Mutational analysis of a minibinder against N-(5'-phosphoribosyl)anthranilate isomerase

The target was a bacterial N-(5'-phosphoribosyl)anthranilate isomerase.

Target sequence: MGASRISTTRRRRSPRRSTSSPRSRVSPPGMFRVKICGVTRTEDAAHAVACGAEAIGINFFPGSQRFVREEEAREIVRAVAGRAEVVGVFVNAAPGKIVELCGRLGIHRVQLHGDEPPGDASRIPLWRMKAVHADRTPDLPALLAYPCEAFLFDAGGTGAYGGTGRELAWGELGGRFPGLAGRCGRGGARKPWLLAGGLTPENVERAILAARPFGVDVASGVESSPGRKDPWKVKTFIERANAGFRRVES

Starting minibinder sequence: MTDEEAEEFRRKQREHEEKRRREGSTLEEVEAFLRYYKEEYGMSDAAMERMLARLRRDPAAFFGRFYR

Predicted complex (target, then binder):
Amino acid sequence: MGASRISTTRRRRSPRRSTSSPRSRVSPPGMFRVKICGVTRTEDAAHAVACGAEAIGINFFPGSQRFVREEEAREIVRAVAGRAEVVGVFVNAAPGKIVELCGRLGIHRVQLHGDEPPGDASRIPLWRMKAVHADRTPDLPALLAYPCEAFLFDAGGTGAYGGTGRELAWGELGGRFPGLAGRCGRGGARKPWLLAGGLTPENVERAILAARPFGVDVASGVESSPGRKDPWKVKTFIERANAGFRRVES
Amino acid sequence: MTDEEAEEFRRKQREHEEKRRREGSTLEEVEAFLRYYKEEYGMSDAAMERMLARLRRDPAAFFGRFYR
């Protein structure tokens, strides 16, 4: 393992380091802090990974403007080359079909973005992130019992929160779900959660400070057009997200 | 499915994707692609009906929810 790229939990002792890099890379097994979603092009995947994205999302729902077919997804997975996590995004797909497609593509993580009942999630023997949307948040006991490893909370940009009240809405979200994940992954037995919905390079640091999520997810906020990432926005988003995480961890 | 049928299906899929990227989708186009998705990804009849009901009741909320 290279000392300049300490990425995870190896407990090998080395001489004292002057930087906090090892601490900024500490995550629960299988979790990530920055996910770039809706990737449709191999060039965009490779660039996001080069900028330090810990996860790439590929959307398999045909209704999405970021939908990719299996053959395109295979090239994206190849371009990532194991340097980041690949998360397949699905909407109400049968567990068996999810497992079959992911097996063919070498995808080990899924995002359940539809109305998937707990029974369906229980039948998926892969890492699962359940998307929770502002317009239909399930009751808290049902949410906490859901068979998944992580949540993605889509704060939305819809009328309930308005642009000027966004920072307060992020703070309310973080306060509403304190039992789902401890701050920065410390001390809690609860599942980590990612903040999503309306994030951009201009607002991601403030969102992290206000909501205190385990990680962040972005799609359109770093695009030049639907399905095409803007290289500068991707780089800047990752840099500012990491800066936000360092601030909340200190 | 024959090779010709498979190629025609792929061609129609590409045409829909291109039009959607250029112009957005009509409700009929979205319904057609949900039926394709149901067949390919095994979406249940109940899940299909819930999604169609959401689409017809509030298209803006439907697209906002599943737009990722």

All structures were predicted, and every verdict on binding was computed from those models rather than measured.

Step 1. The mutation R20E reversed a charge in helix 1 of the binder, where the arginine only grazed the target loop at P62, G63 and S64. Predicted binding was essentially unchanged, and the starting design remained the baseline. The glutamate made no persistent contact with the target, which suggests that this position lay too near the edge of the interface for its charge to matter.

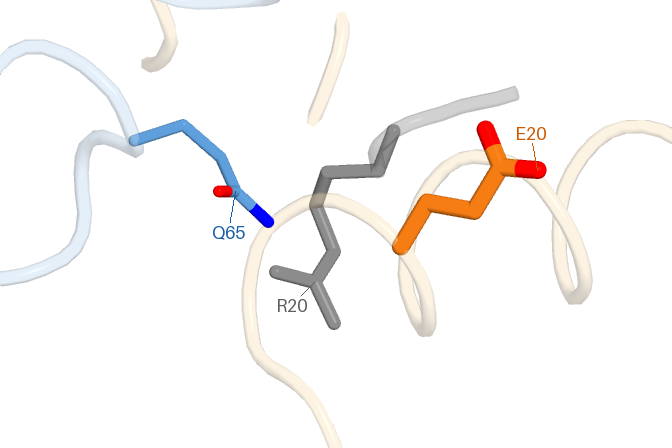
Close-up of R20E near target Q65 with the two designs superposed, showing the old side chain in gray, the new one in orange and target residues in blue. These views use one predicted model apiece and draw its polar contacts as dashes; the discussion ignores those that don't recur across predictions.

Step 2. F66Y added a hydroxyl group to a ring in binder helix 4 that rested against target F61 and V91. Predicted affinity rose sharply, and this variant became the baseline. The tyrosine kept the contact with V91, packed against target G114 and D115 in place of F61, and formed a hydrogen bond to D115. Elsewhere, binder M51 loosened from target V91 and N92, and binder R65 lost a hydrogen bond to the backbone of target G114. The gain probably arose because tyrosine could serve both a nonpolar patch and the carboxylate beside it.

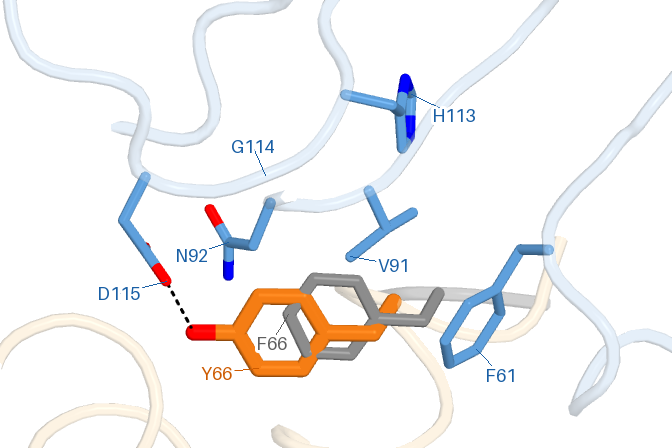
F66Y with target F61, V91, G114 and D115.

Step 3. M43T shortened a side chain in the loop between binder helices 2 and 3, where methionine lay against target N92. The mutation was predicted to be strongly deleterious and was discarded. Threonine still touched N92 and added a hydrogen bond to its backbone. Binder M51 gained packing against target F61 and N92, while binder R50 came away from target D115. These contacts did not readily explain so large a loss, although a short, branched residue may have supported the loop less well.

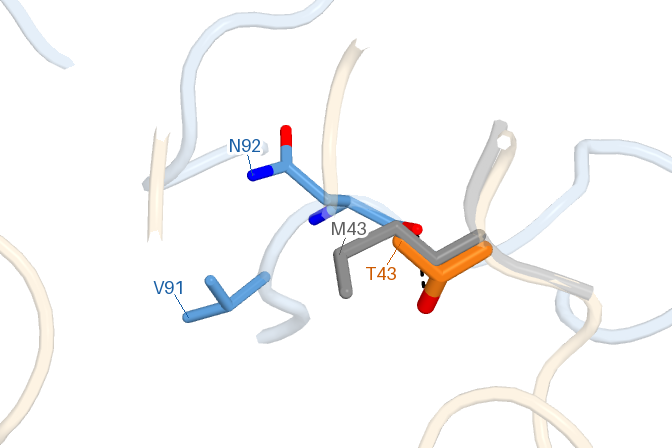
M43T beside target V91 and N92.

Step 4. Y41V removed an aromatic ring from binder helix 2. In the baseline, this tyrosine contacted target P62, and its backbone was hydrogen-bonded to that of target A94. Predicted affinity was lower, so the tyrosine stayed. Valine preserved the backbone bond but packed against target A93 instead of P62. The backbone interaction thus seemed insufficient by itself, with the smaller side chain probably covering too little of the target.

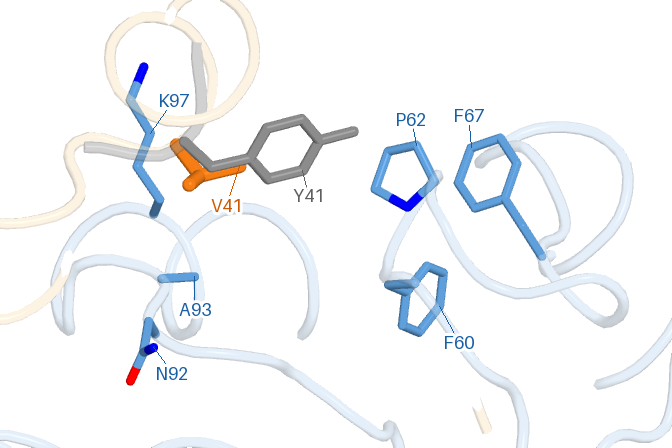
Y41V among target F60, P62, A93 and K97.

Step 5. R65G deleted the side chain of an arginine in binder helix 4 that lay against target H133. The calculation strongly disfavored this change, and the baseline stood. Glycine made only glancing contact with target H113 and H133. Loss of the packing was one likely cause, but glycine also removed a positive charge near the acidic target residue D115 and may have loosened the helix.

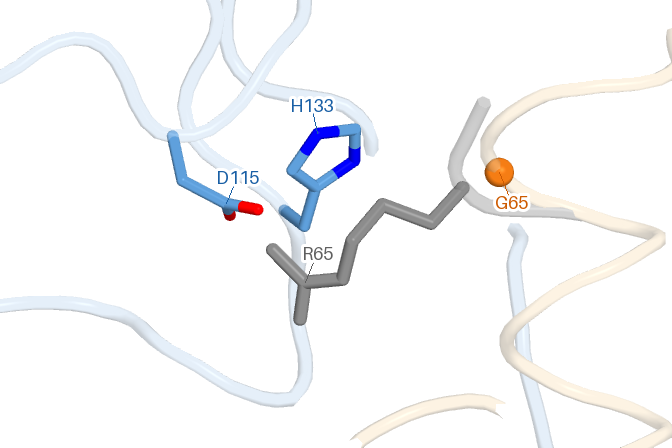
R65G with target D115 and H133.

Step 6. In R50F, an aromatic residue replaced an arginine in binder helix 3 that packed against target D115. The mutation was predicted to be neutral and was not carried forward. Phenylalanine lay against D115 much as arginine had. Despite the neighboring carboxylate, a positive charge at this position appeared to contribute little.

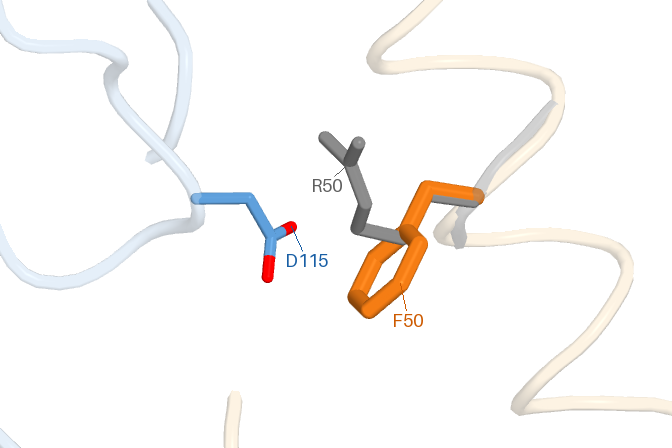
R50F next to target D115.

Step 7. Y66K put a lysine in place of the binder tyrosine that contacted target V91, G114 and D115 and was hydrogen-bonded to D115. Predicted binding was greatly reduced, and Y66 was retained. The variant could not be placed on the target with confidence, so its contacts were unknown. Lysine could in principle pair with the aspartate, but its flexible chain was presumably a poor substitute for a flat, rigid ring.

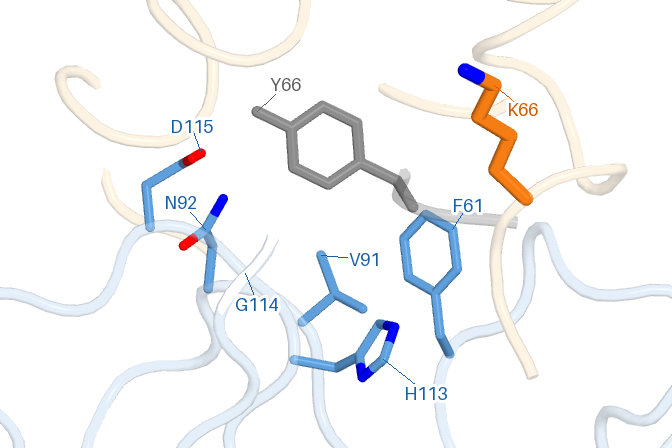
Y66K near target V91, G114 and D115, with the two designs superposed.

Step 8. A47G took a methyl group from binder helix 3, at a point where the alanine sat against target N92. Predicted affinity fell steeply, and the mutation was dropped. Glycine scarcely reached N92. Binder F33 also lost its contact with target F61, whereas binder Q13 gained contacts with target F67 and the backbone of P62. The methyl group probably provided a close fit against N92, and the weak helix-forming tendency of glycine may have added to the cost.

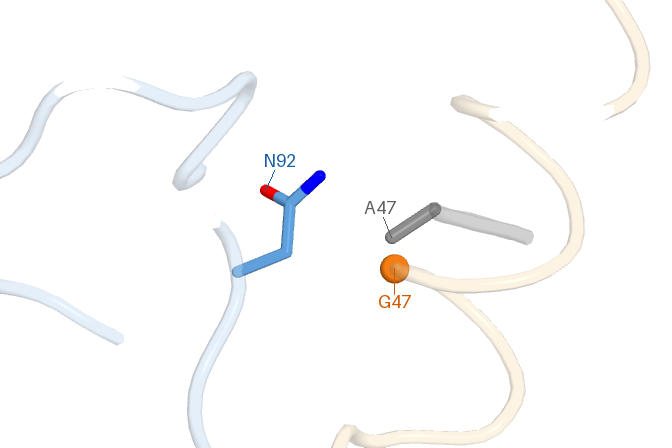
A47G facing target N92.

Step 9. Y37G removed a large side chain from binder helix 2. The tyrosine had packed against target F61, P62 and V91 and formed a hydrogen bond to the V91 backbone. Predicted affinity was far lower, leaving the baseline as it was. Glycine had no lasting contact with the target, and the surrounding interface rearranged. Binder Y41 met target F61, and binder E17 and R21 gained polar contacts, but binder F33 and R50 parted from target G63 and D115, respectively. The tyrosine had apparently anchored helix 2 across two target loops.

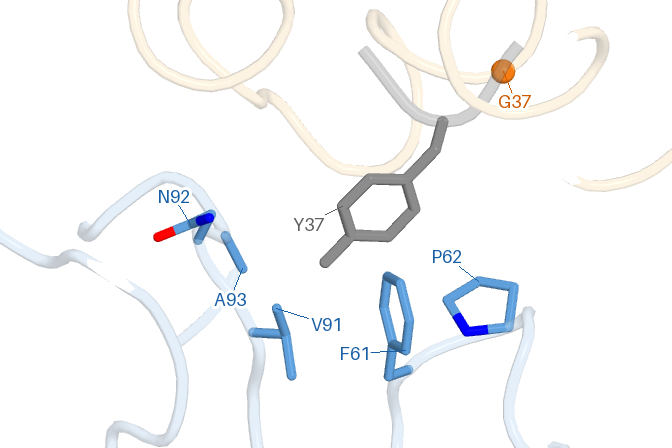
Y37G with target F61, P62 and V91.

Step 10. M51I introduced a β-branched side chain into binder helix 3, where methionine only brushed target V91, N92 and D115. The change was strongly disfavored by the calculation and was set aside. No reliable bound arrangement emerged. The light target contacts of methionine did not account for this result, and its role may instead have been to pack the binder's own helices together.

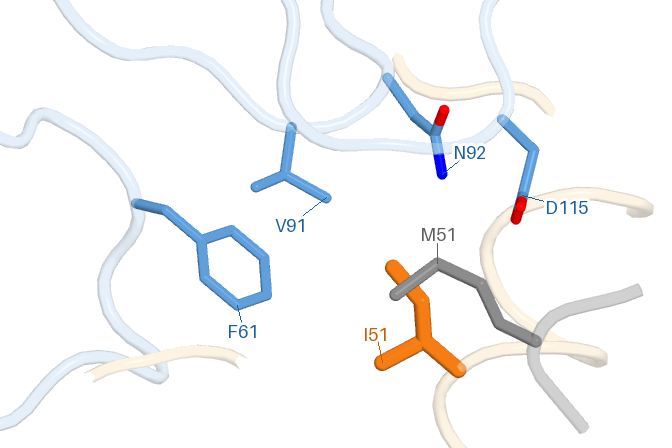
M51I near target F61, V91, N92 and D115.

Step 11. Y66Q offered an uncharged amide in place of the binder tyrosine that spanned target V91, G114 and D115. Predicted affinity fell a long way, so the baseline kept its tyrosine. As with lysine, the modelled position of the binder was uncertain. Glutamine can donate hydrogen bonds, yet only phenylalanine and tyrosine had supported a well-defined complex. This suggested that the ring was the basic requirement and the hydroxyl a valuable addition.

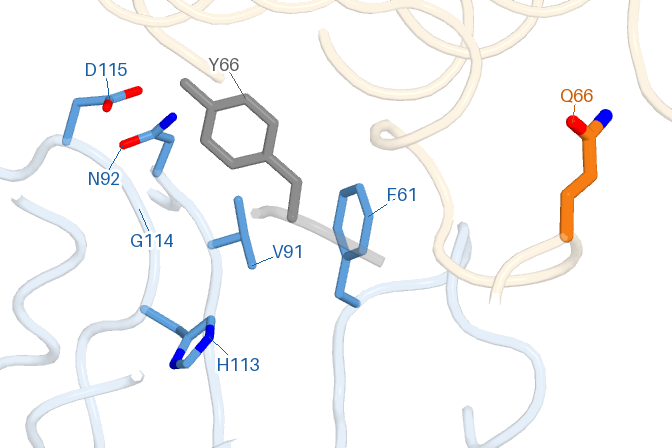
Y66Q near target V91, G114 and D115, with the two designs superposed.

Step 12. R20T placed a small polar residue in binder helix 1, where the baseline arginine made only faint contact with target G63. Predicted affinity stayed about level, and the mutation was not adopted. Like glutamate, threonine formed no stable contact with the target. Positive, negative and uncharged side chains had thus fared alike, as expected of a peripheral position.

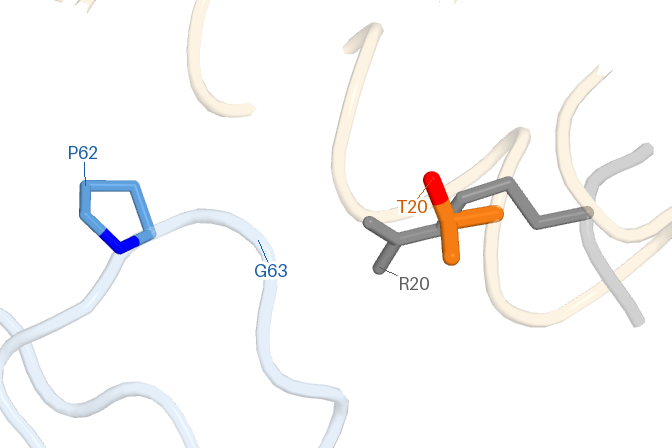
R20T near target P62 and G63.

Step 13. R68E reversed the charge of the binder's C-terminal residue, which formed a salt bridge with target D154 and a hydrogen bond through its backbone to target S64. Predicted binding was reduced, and the arginine was kept. The salt bridge disappeared, and the backbone bonded to target R66 instead. Binder R65 and Y67 gained hydrogen bonds to target H133 and Q65, respectively, but binder Y66 shifted from target G114 and D115 toward F61. The pairing with D154 had probably helped to hold this end of the binder in register.

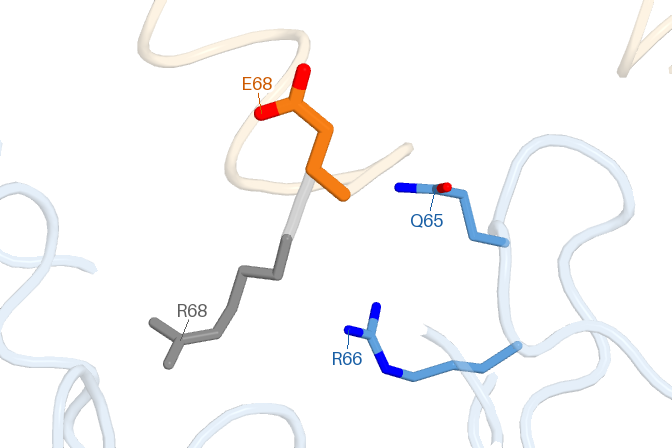
R68E with target Q65 and R66, with the two designs superposed.

Step 14. M51A truncated the methionine in binder helix 3 that lay at the fringe of target V91, N92 and D115. The mutation was predicted to be highly deleterious and was rejected. Again, the prediction gave no trustworthy placement of the binder. Because alanine suits helices, the branching of isoleucine could not explain both results. The length and flexibility of methionine more plausibly filled a space that neither replacement matched.

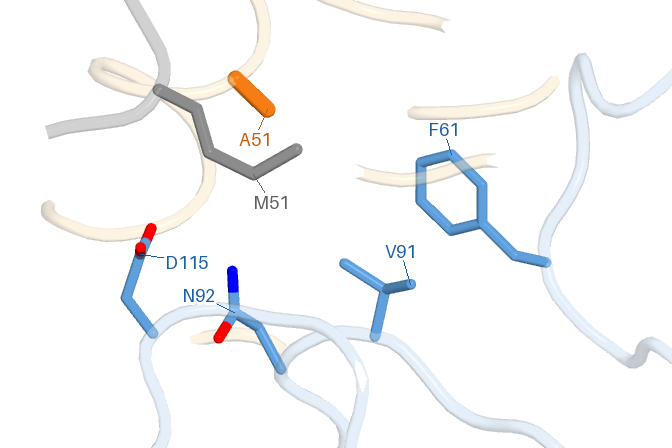
M51A near target F61, V91, N92 and D115.

Step 15. Y37L substituted an aliphatic side chain for the binder tyrosine that covered target F61, P62 and V91 and bonded to the V91 backbone. Predicted affinity was much lower, and the baseline did not change. Leucine reached only P62. Binder Y41 took over the F61 contact and the bond to V91 but gave up its backbone bond to target A94, while binder F33 lost target F61. Hydrophobicity alone seemed inadequate without the reach and hydroxyl of tyrosine.

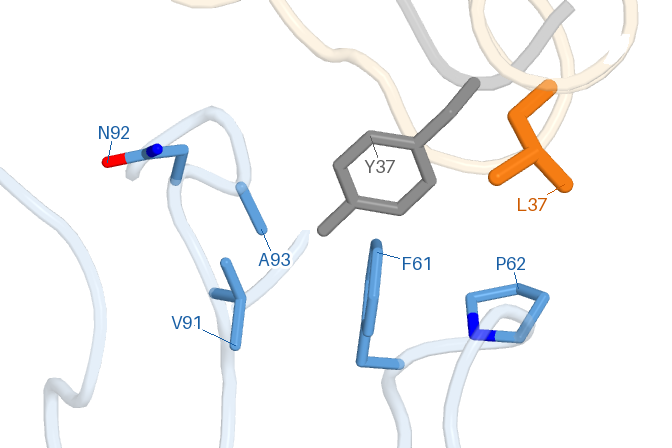
Y37L with target F61, P62 and V91.

Step 16. R50N exchanged the binder arginine lying against target D115 for a short, uncharged amide. Predicted binding was effectively unchanged, and the baseline retained R50. Asparagine made only marginal contact with D115. Binder Q13 gained a contact with target F67, and binder F33 lost one with target F61. Together with R50F, this implied that neither charge nor bulk was essential at position 50.

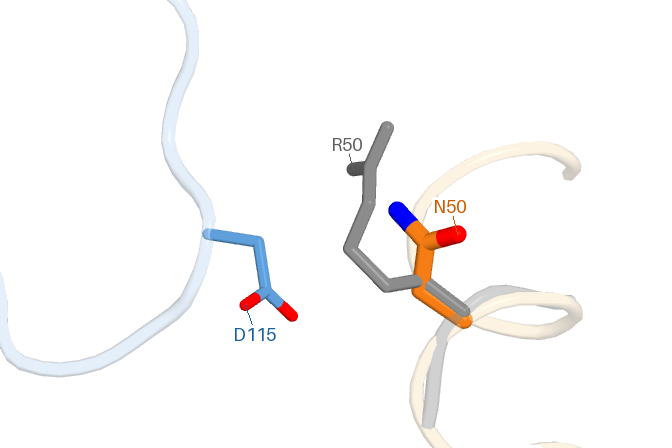
R50N next to target D115.

Step 17. Y41W enlarged the aromatic residue in binder helix 2 that touched target P62 and shared a backbone hydrogen bond with target A94. The mutation was predicted to be beneficial, and the variant became the baseline, carrying F66Y+Y41W. Tryptophan kept the backbone bond and left P62 to pack against target F90, A93, K97 and L101. The broad indole probably buried more nonpolar surface, including the aliphatic part of the lysine. This agreed with the loss predicted for the smaller valine.

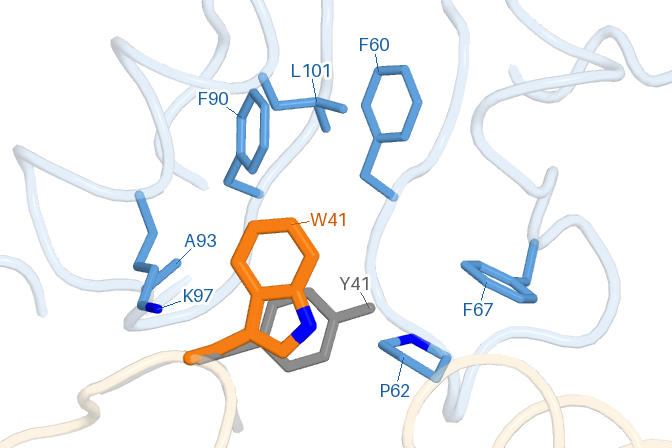
Y41W among target F90, A93, K97 and L101.

Step 18. Y37N put a small polar residue in place of the binder tyrosine, which in this baseline contacted target F61 and P62 and bonded to the V91 backbone. Predicted affinity dropped markedly, and the tyrosine was retained. Asparagine touched only P62. Binder L34 replaced F33 against target F61, and binder W41 gained target P62 while losing its packing on K97, to which the backbone of binder E40 now bonded. Like glycine and leucine, asparagine was probably too short to span the two loops.

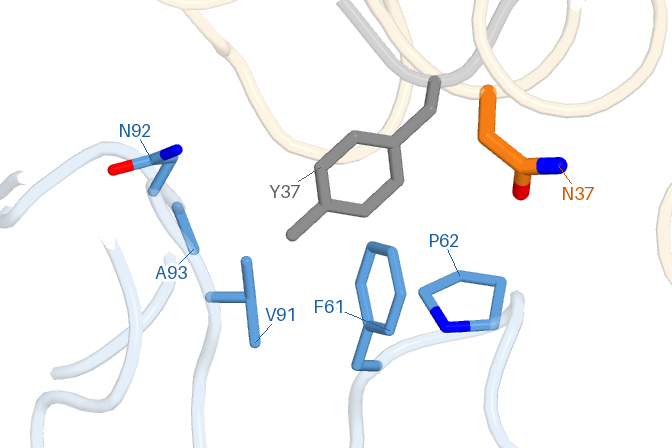
Y37N with target F61, P62 and V91.

The best design overall carried F66Y+Y41W. Its predicted affinity was far higher than that of the starting design, and its interface was modelled with confidence.

Final minibinder sequence: MTDEEAEEFRRKQREHEEKRRREGSTLEEVEAFLRYYKEEWGMSDAAMERMLARLRRDPAAFFGRYYR

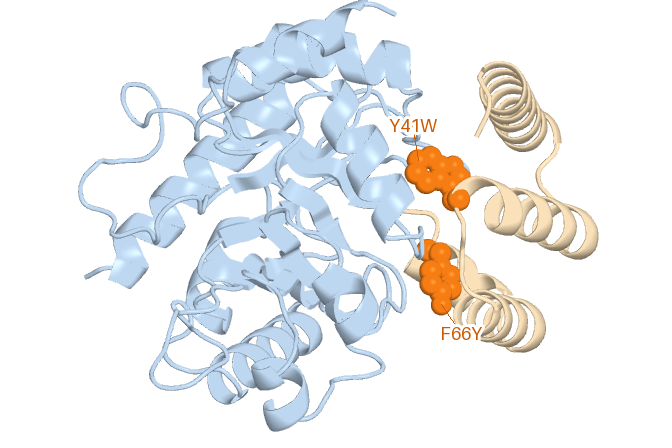
The whole final complex, with the target in pale blue, the binder in pale orange and the side chains changed by F66Y+Y41W as orange spheres.

The predictions favored an interface carried by aromatic residues at binder positions 37, 41 and 66. Position 37 called for a tyrosine that lay across target F61 and P62 and bonded to the V91 backbone. Position 41 did best with a large ring, tryptophan, against target F90, A93, K97 and L101. At position 66, the calculation preferred a tyrosine that joined packing on target V91 to a hydrogen bond with target D115.

Around these anchors, the models favored keeping binder M43 and A47 against target N92, and binder M51 despite its slight contact with the target. They also favored arginines at the binder's C-terminal end, facing acidic target residues. In the final model, binder R65 lay against target H133 and paired with D115 and D135, while binder R68 paired with target D154. Binder positions 20 and 50 tolerated each replacement tried, with no predicted gain.

The changes to avoid, according to the predictions, were non-aromatic residues at the anchors, glycine at 47 or 65, threonine at 43, isoleucine or alanine at 51, and a negative charge at 68.